The binder, a nanobody, covers a patch of a DUF3168 domain-containing protein from Alistipes indistinctus where a helix lies beside a stretch of strand and loop. This surface mixes aliphatic and aromatic side chains with polar and charged ones.

Target sequence: MLRETLTATIEKAAITEGYAFHTGFAYRINNGIAKFPAAWLLPVRIIAVEGRRDGYLTYQMTLYLMHLDKKPRPESRERQWAELEIAALRILDNIYAGRQIFDIAKIGCTPAENSLTNYGETALKIECEVRMRFCPADSPLED

Starting nanobody: EVQLVESGGGVVQPGGSLRLSCVASRITYIIFFMAWYRQTPGNQRDWLATISYIGRTYYADSVKGRFTVSRDNAKNTVYLQMNSLRPEDTALYYCRDNSRDYWGQGTLVTVSS

The predicted pose of the binder on its target:
């Protein structure tokens, strides 16, 4: 349930900012993108389990944001990374507002050094840790 | 290494107000999320409020309507305005850079007659 809540929160956050949302392992990216601008979520994974009275799960999130420039020029890639960084900040803010989200930490936003596809995209990698609260008092998820 | 310094703590009467500040120095990056927590002896740190770099704010239910978080990105400073203070608000108050998981040293707030 928390995994599905997190994935749905990330999907909604990306769609709100105009990104077509996708998920799957990295090897599927080249053939799996429906349209640009695109967001691609790698499978999230649990990296910590905590709690004595209230439980917390910490997920590692990796999300790629991608633009495709129809007429690439040297200075257009810097502009695209700047636009992707703004979108990343807004997407992270939208995720933080999500239900069951307690915290987002260790945020990195880095230009992708290697092509993810054969399309010639400009990509930004978002990496962070998302701490999810699960508490019986707040548990409509148990239903 | 970023350094976070809280200030503005002190002793106030119930119903009073206090404004805390958190100044970030030695910054080489944008601090996207800044948060306020508090802690009483023998207890975990309680989350109170968060503000994003773009100014969106989030509050714990226990302080919603009484506390207001704000930030001045040009000064790398985050504020916590605390109104209608109660004795149970007595605690050590911390600011935190959620993006890098850095904490300040804390500032003490005591609410008593």

Residues are numbered sequentially along each chain, not by an antibody scheme. At the start, the binder's CDR2 lies against the target helix around D93 and Y96, CDR1 meets target hydrophobic residues including L89 and I107, and CDR3 runs alongside target D103 to I107. Every structure here, like every gain, loss or tie, is estimated by computation rather than measured.

## Candidate 1

Q: How do Y58N in CDR2 and N98L in CDR3 affect the starting nanobody?

A: The pair is predicted to be deleterious and is dropped. Binder Y58 hydrogen-bonds to target D93 and rests against Y96 and A97, while binder N98 hydrogen-bonds to target D103. The replacements remove a ring and a polar amide, respectively, but the candidate has no reliable pose, and either could be responsible.

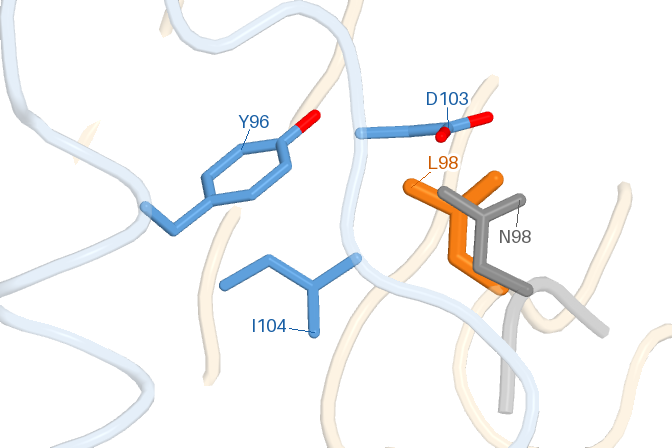
N98L near target Y96, D103 and I104, with the old side chain gray, the new one orange and target residues blue. Only one of the repeated predictions is pictured each time, with dashes for its possible hydrogen bonds; a bond that most other predictions lack is treated as absent in the text.

## Candidate 2

Q: What does Y58F do alone?

A: It scores above the start and becomes the running best. Phenylalanine keeps the ring against target Y96 and A97 but gives up the hydrogen bonds to D93. Binder I54 gains contact with target L89, while CDR3 loses its hydrogen bond to target D103 and its contacts with I107. The hydroxyl appears dispensable, perhaps because its bonds do not repay the cost of shedding water.

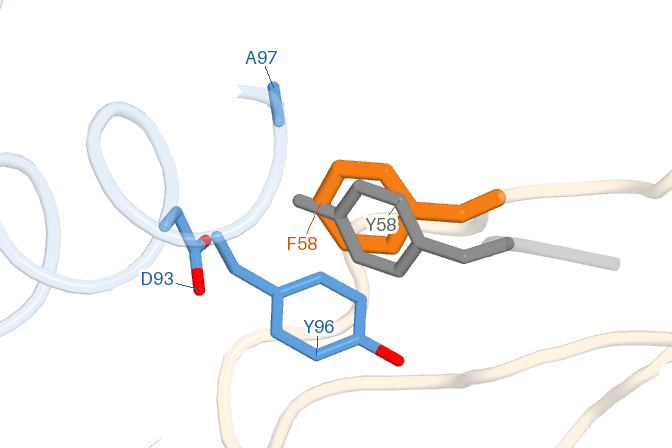
Y58F beside target D93, Y96 and A97.

## Candidate 3

Q: Where does S52T in CDR2, together with N98Y, rank?

A: Far lower than the running best, which stays. There, binder S52 hydrogen-bonds to target D93, and binder N98 bonds to target Y96 and touches D103. Added bulk could crowd either polar site, though the candidate's placement is too uncertain to tell.

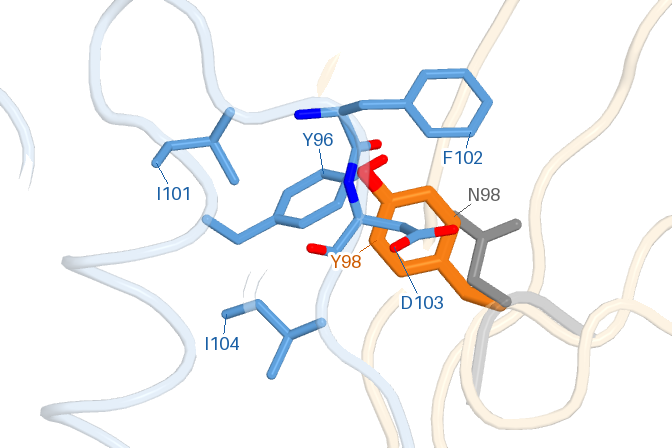
N98Y with target Y96, F102, D103 and I104.

## Candidate 4

Q: What happens when F58Y is combined with N98P?

A: The candidate scores far below the running best and is discarded. No dependable pose emerges. Tyrosine 58 sits against target Y96 and A97 in the starting design, so suspicion falls mainly on proline, which removes the amide that bonds to target Y96 and constrains the CDR3 backbone.

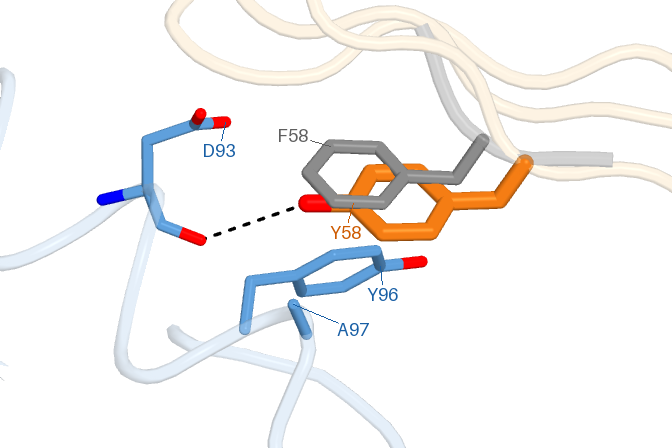
F58Y beside target D93, Y96 and A97.

## Candidate 5

Q: How do the CDR3 replacements S99P and D101F fare?

A: They are predicted to be strongly deleterious, and neither is kept. Binder S99 makes a backbone hydrogen bond with target K106, and binder D101 forms a salt bridge with target R131. Proline lacks a backbone NH and phenylalanine lacks a charge, but without a trustworthy pose these remain possible causes only.

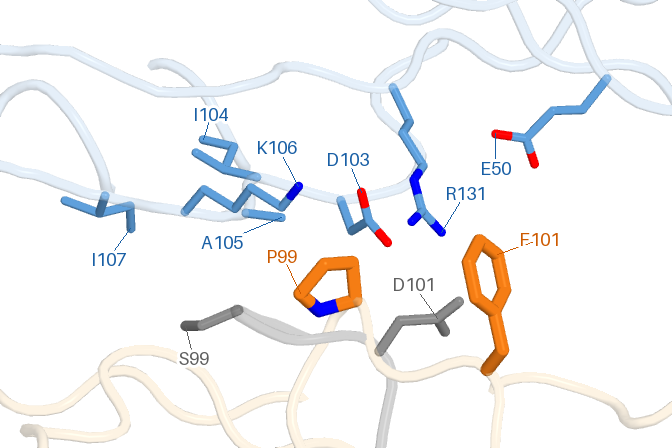
S99P and D101F with target D103, K106, I107 and R131.

## Candidate 6

Q: What is the effect of F33W in CDR1?

A: It ranks much lower, so F33 stays. The phenylalanine nestles among target Y96, I104 and I107. Tryptophan is also hydrophobic, which suggests that its larger ring does not fit, although the resulting complex cannot be modelled with confidence.

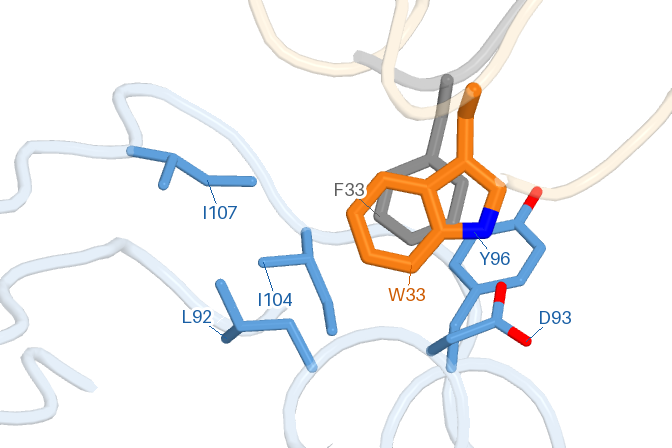
F33W among target L92, Y96, I104 and I107.

## Candidate 7

Q: And F32I, at the neighboring CDR1 position?

A: This replacement is predicted to be beneficial and joins Y58F in the running best. Binder F32 touches target L89, L92 and I107. Isoleucine keeps L89 and I107, while binder F33 picks up target L92. A compact, branched side chain may let the two neighbors share this aliphatic patch more comfortably.

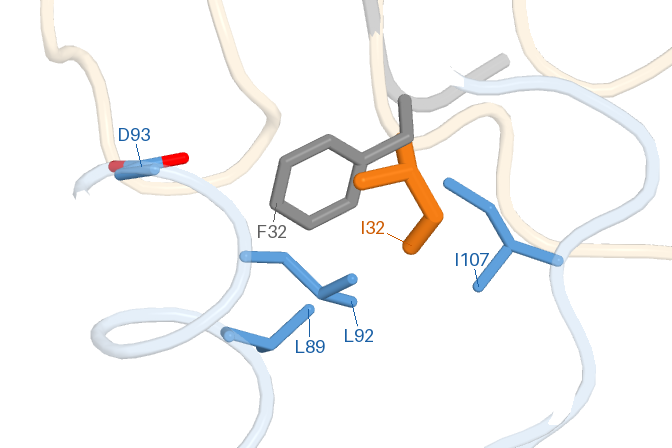
F32I near target L89, L92 and I107.

## Candidate 8

Q: How does N98Q with S99T compare with the running best?

A: It scores below it and is set aside. Binder Q98 trades contact with target D103 for a hydrogen bond to Y96 and a backbone bond with K106. Binder T99 keeps its own backbone bond with target K106 and adds one with I107. These apparent gains do not explain the decline.

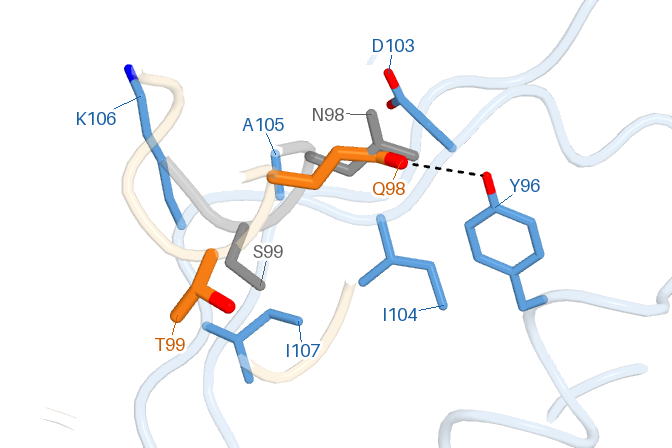
N98Q and S99T alongside target Y96, D103, K106 and I107.

## Candidate 9

Q: What comes of pairing I32L with N98K?

A: The pair ranks far lower and is not carried forward. Binder I32 lies against target L89 and I107, and binder N98 against target D103. Leucine shifts the branch point, and lysine adds length and a charge that might seem to suit D103. With the pose unresolved and both changed at once, their effects cannot be separated.

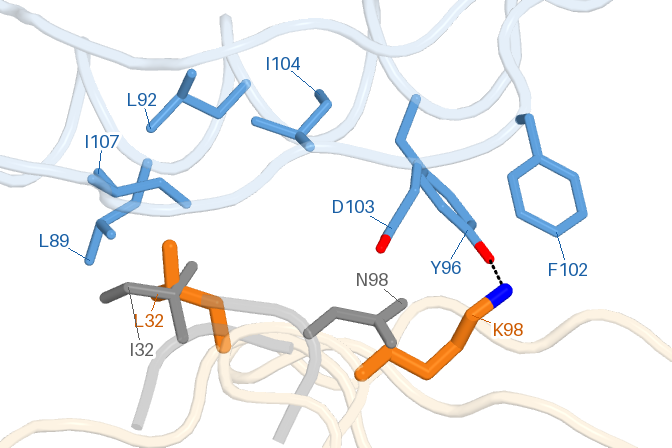
I32L and N98K with target L89, L92, D103 and I107.

## Candidate 10

Q: How does the design respond to I54Y and F58L, both in CDR2?

A: It scores far below the running best, which is unchanged. Binder I54 contacts target L89, R90 and D93, and binder F58 covers target Y96 and A97. Adding a ring at one site or removing it at the other could spoil the fit along the helix, but no reliable structure shows which.

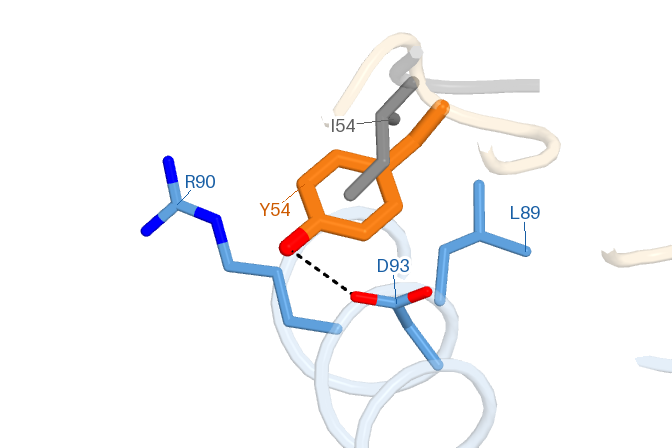
I54Y near target L89, R90 and D93.

## Candidate 11

Q: What do R56S in CDR2 and S99T do together?

A: They are predicted to be neutral, and the running best stands. Binder S56 hydrogen-bonds to target D93, whereas arginine bonds to N94. Binder T99 adds a backbone bond and packing with target I107, and binder N98 gains bonds to the target backbone at I104 and K106. Binder D101 trades its salt bridge with target R131 for contact with K106. Gains and losses may cancel.

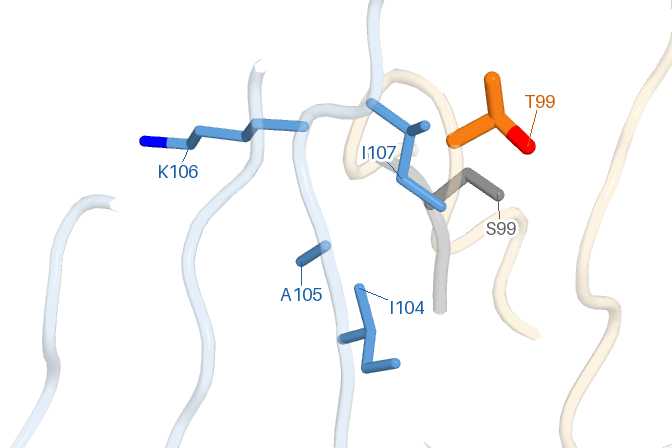
S99T alongside target I104, A105, K106 and I107.

## Candidate 12

Q: Where does I54E rank by itself?

A: Much lower, and it is rejected. Binder I54 sits against target L89, R90 and D93. Glutamate could in principle pair with R90, but it would also put a negative charge beside hydrophobic L89 and acidic D93. That mismatch is a plausible cause, though the candidate's pose is uncertain.

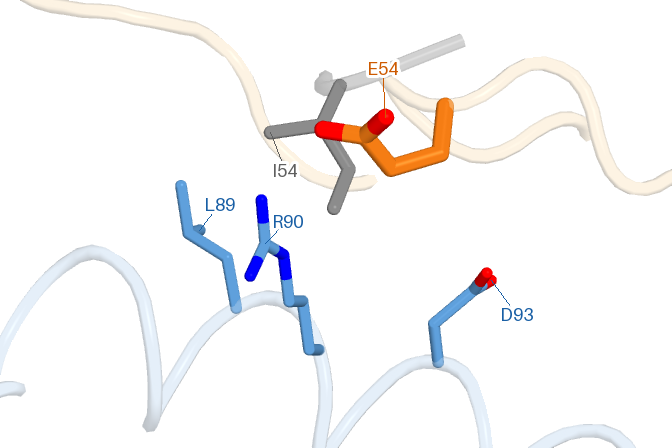
I54E near target L89, R90 and D93.

## Candidate 13

Q: What difference does S99N make?

A: It scores about level with the running best and is not adopted. Asparagine keeps the backbone bond with target K106, rests against that residue and adds hydrogen bonds to the backbone of K106 and I107. The salt bridge from binder D101 to target R131 disappears, possibly offsetting these additions.

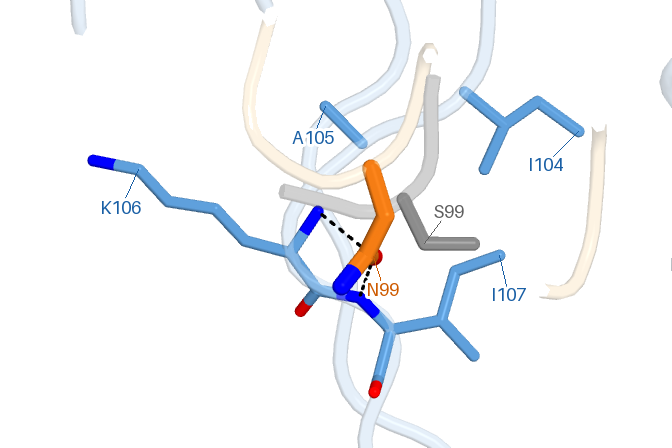
S99N alongside target I104, A105, K106 and I107.

## Candidate 14

Q: How does I54L fare with R100T in CDR3?

A: The pair ranks higher and enters the running best. Binder L54 keeps contact with target L89 and R90 but leaves D93, perhaps sparing that carboxylate a nonpolar neighbor. Binder position 100 has no steady target contact before or after, and binder D101 loses its salt bridge to target R131. Neither replacement can be credited alone.

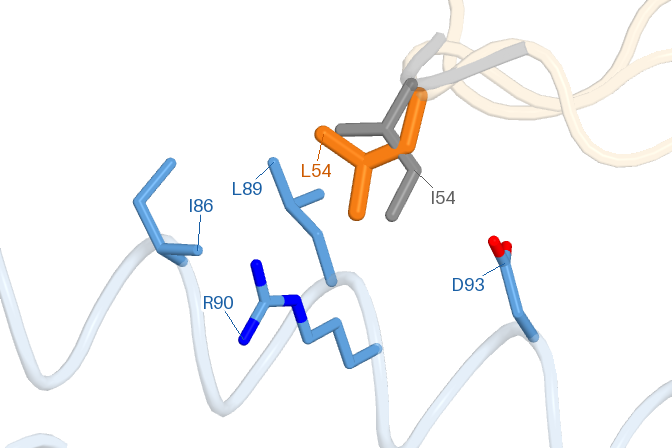
I54L near target I86, L89, R90 and D93.

## Candidate 15

Q: What follows from S99T plus T100G?

A: The combination is predicted to be beneficial, and both are kept. In the preceding design, binder S99 only grazes target A105 and K106, whereas T99 forms backbone bonds with K106 and I107 and leans on I107. Binder N98 gains a backbone bond with target K106, and binder I32 and framework W47 reach target L92 and F102, respectively. Binder G100 makes no lasting contact, but its flexibility may help the loop settle.

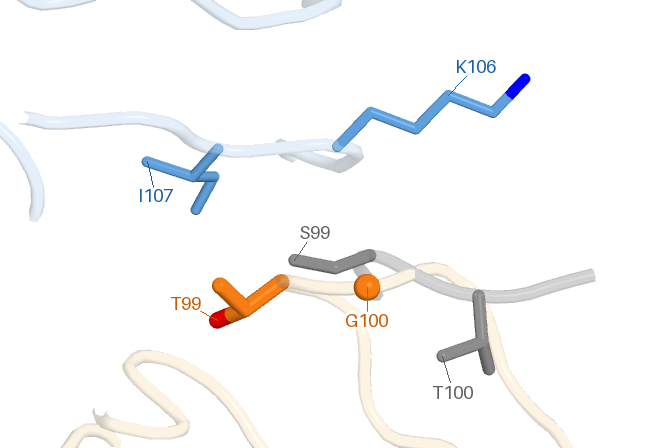
S99T and T100G beside target K106 and I107.

## Candidate 16

Q: What does I32F do in this background?

A: It scores below the running best, so I32 stays. Both side chains touch target L89, L92 and I107, and binder N98 even gains a hydrogen bond to target D103. The contacts do not account for the result, but it agrees with the earlier preference for isoleucine.

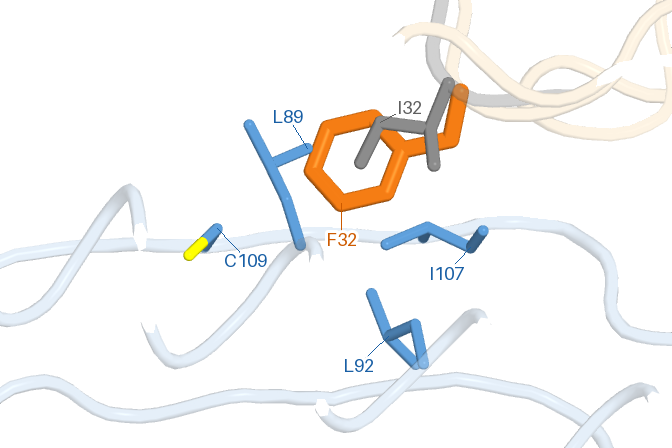
I32F among target L89, L92, I107 and C109.

## Candidate 17

Q: How does I32W compare?

A: It ranks lower and is not kept. Tryptophan retains target L89, L92 and I107 and extends to A88 and C109, while binder N98 again bonds to target D103. Wider coverage brings no advantage, suggesting that shape matters more here than area.

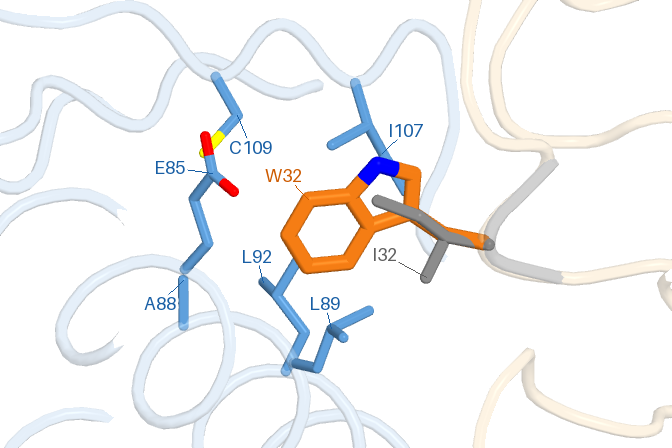
I32W among target A88, L89, L92, I107 and C109.

## What the target wants

The overall best is candidate 15, which carries F32I, I54L, Y58F, S99T and R100G relative to the start. It ranks far higher than the starting nanobody, and its interface is predicted with confidence.

Final sequence: EVQLVESGGGVVQPGGSLRLSCVASRITYIIIFMAWYRQTPGNQRDWLATISYLGRTFYADSVKGRFTVSRDNAKNTVYLQMNSLRPEDTALYYCRDNTGDYWGQGTLVTVSS

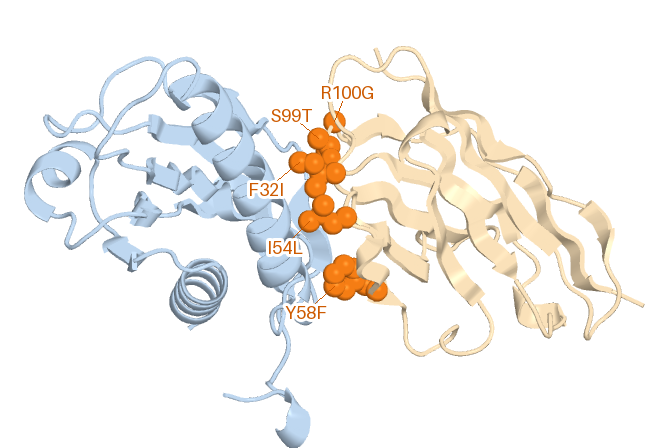
The whole final complex, with the target pale blue, the binder pale orange and side chains that differ from the start as orange spheres.

The predictions favor closely fitted hydrophobic side chains over the target's L89, L92, Y96, A97, I104 and I107. On the binder, that means isoleucine at 32, phenylalanine at 33 and 58, and an aliphatic residue such as leucine at 54, with Y53 and W47 adding contact to target L89 and F102. Around these, the best design retains hydrogen bonds from binder T50, S52 and R56 to target Y96, D93 and N94, respectively. Binder R96 forms a salt bridge with target D103, despite lying near the like charge of R131. None of these polar residues is tested alone.

In CDR3, the predictions favor backbone pairing with target K106 and I107, supplied by binder N98 and T99 with glycine following. They disfavor aromatic rings at binder position 32, tryptophan at 33 and glutamate at 54. Every candidate that replaces N98 also ranks lower, though always with a second replacement, so keeping asparagine is the cautious choice. Extra hydrogen bonds or a larger side chain do not by themselves improve predicted binding to this surface.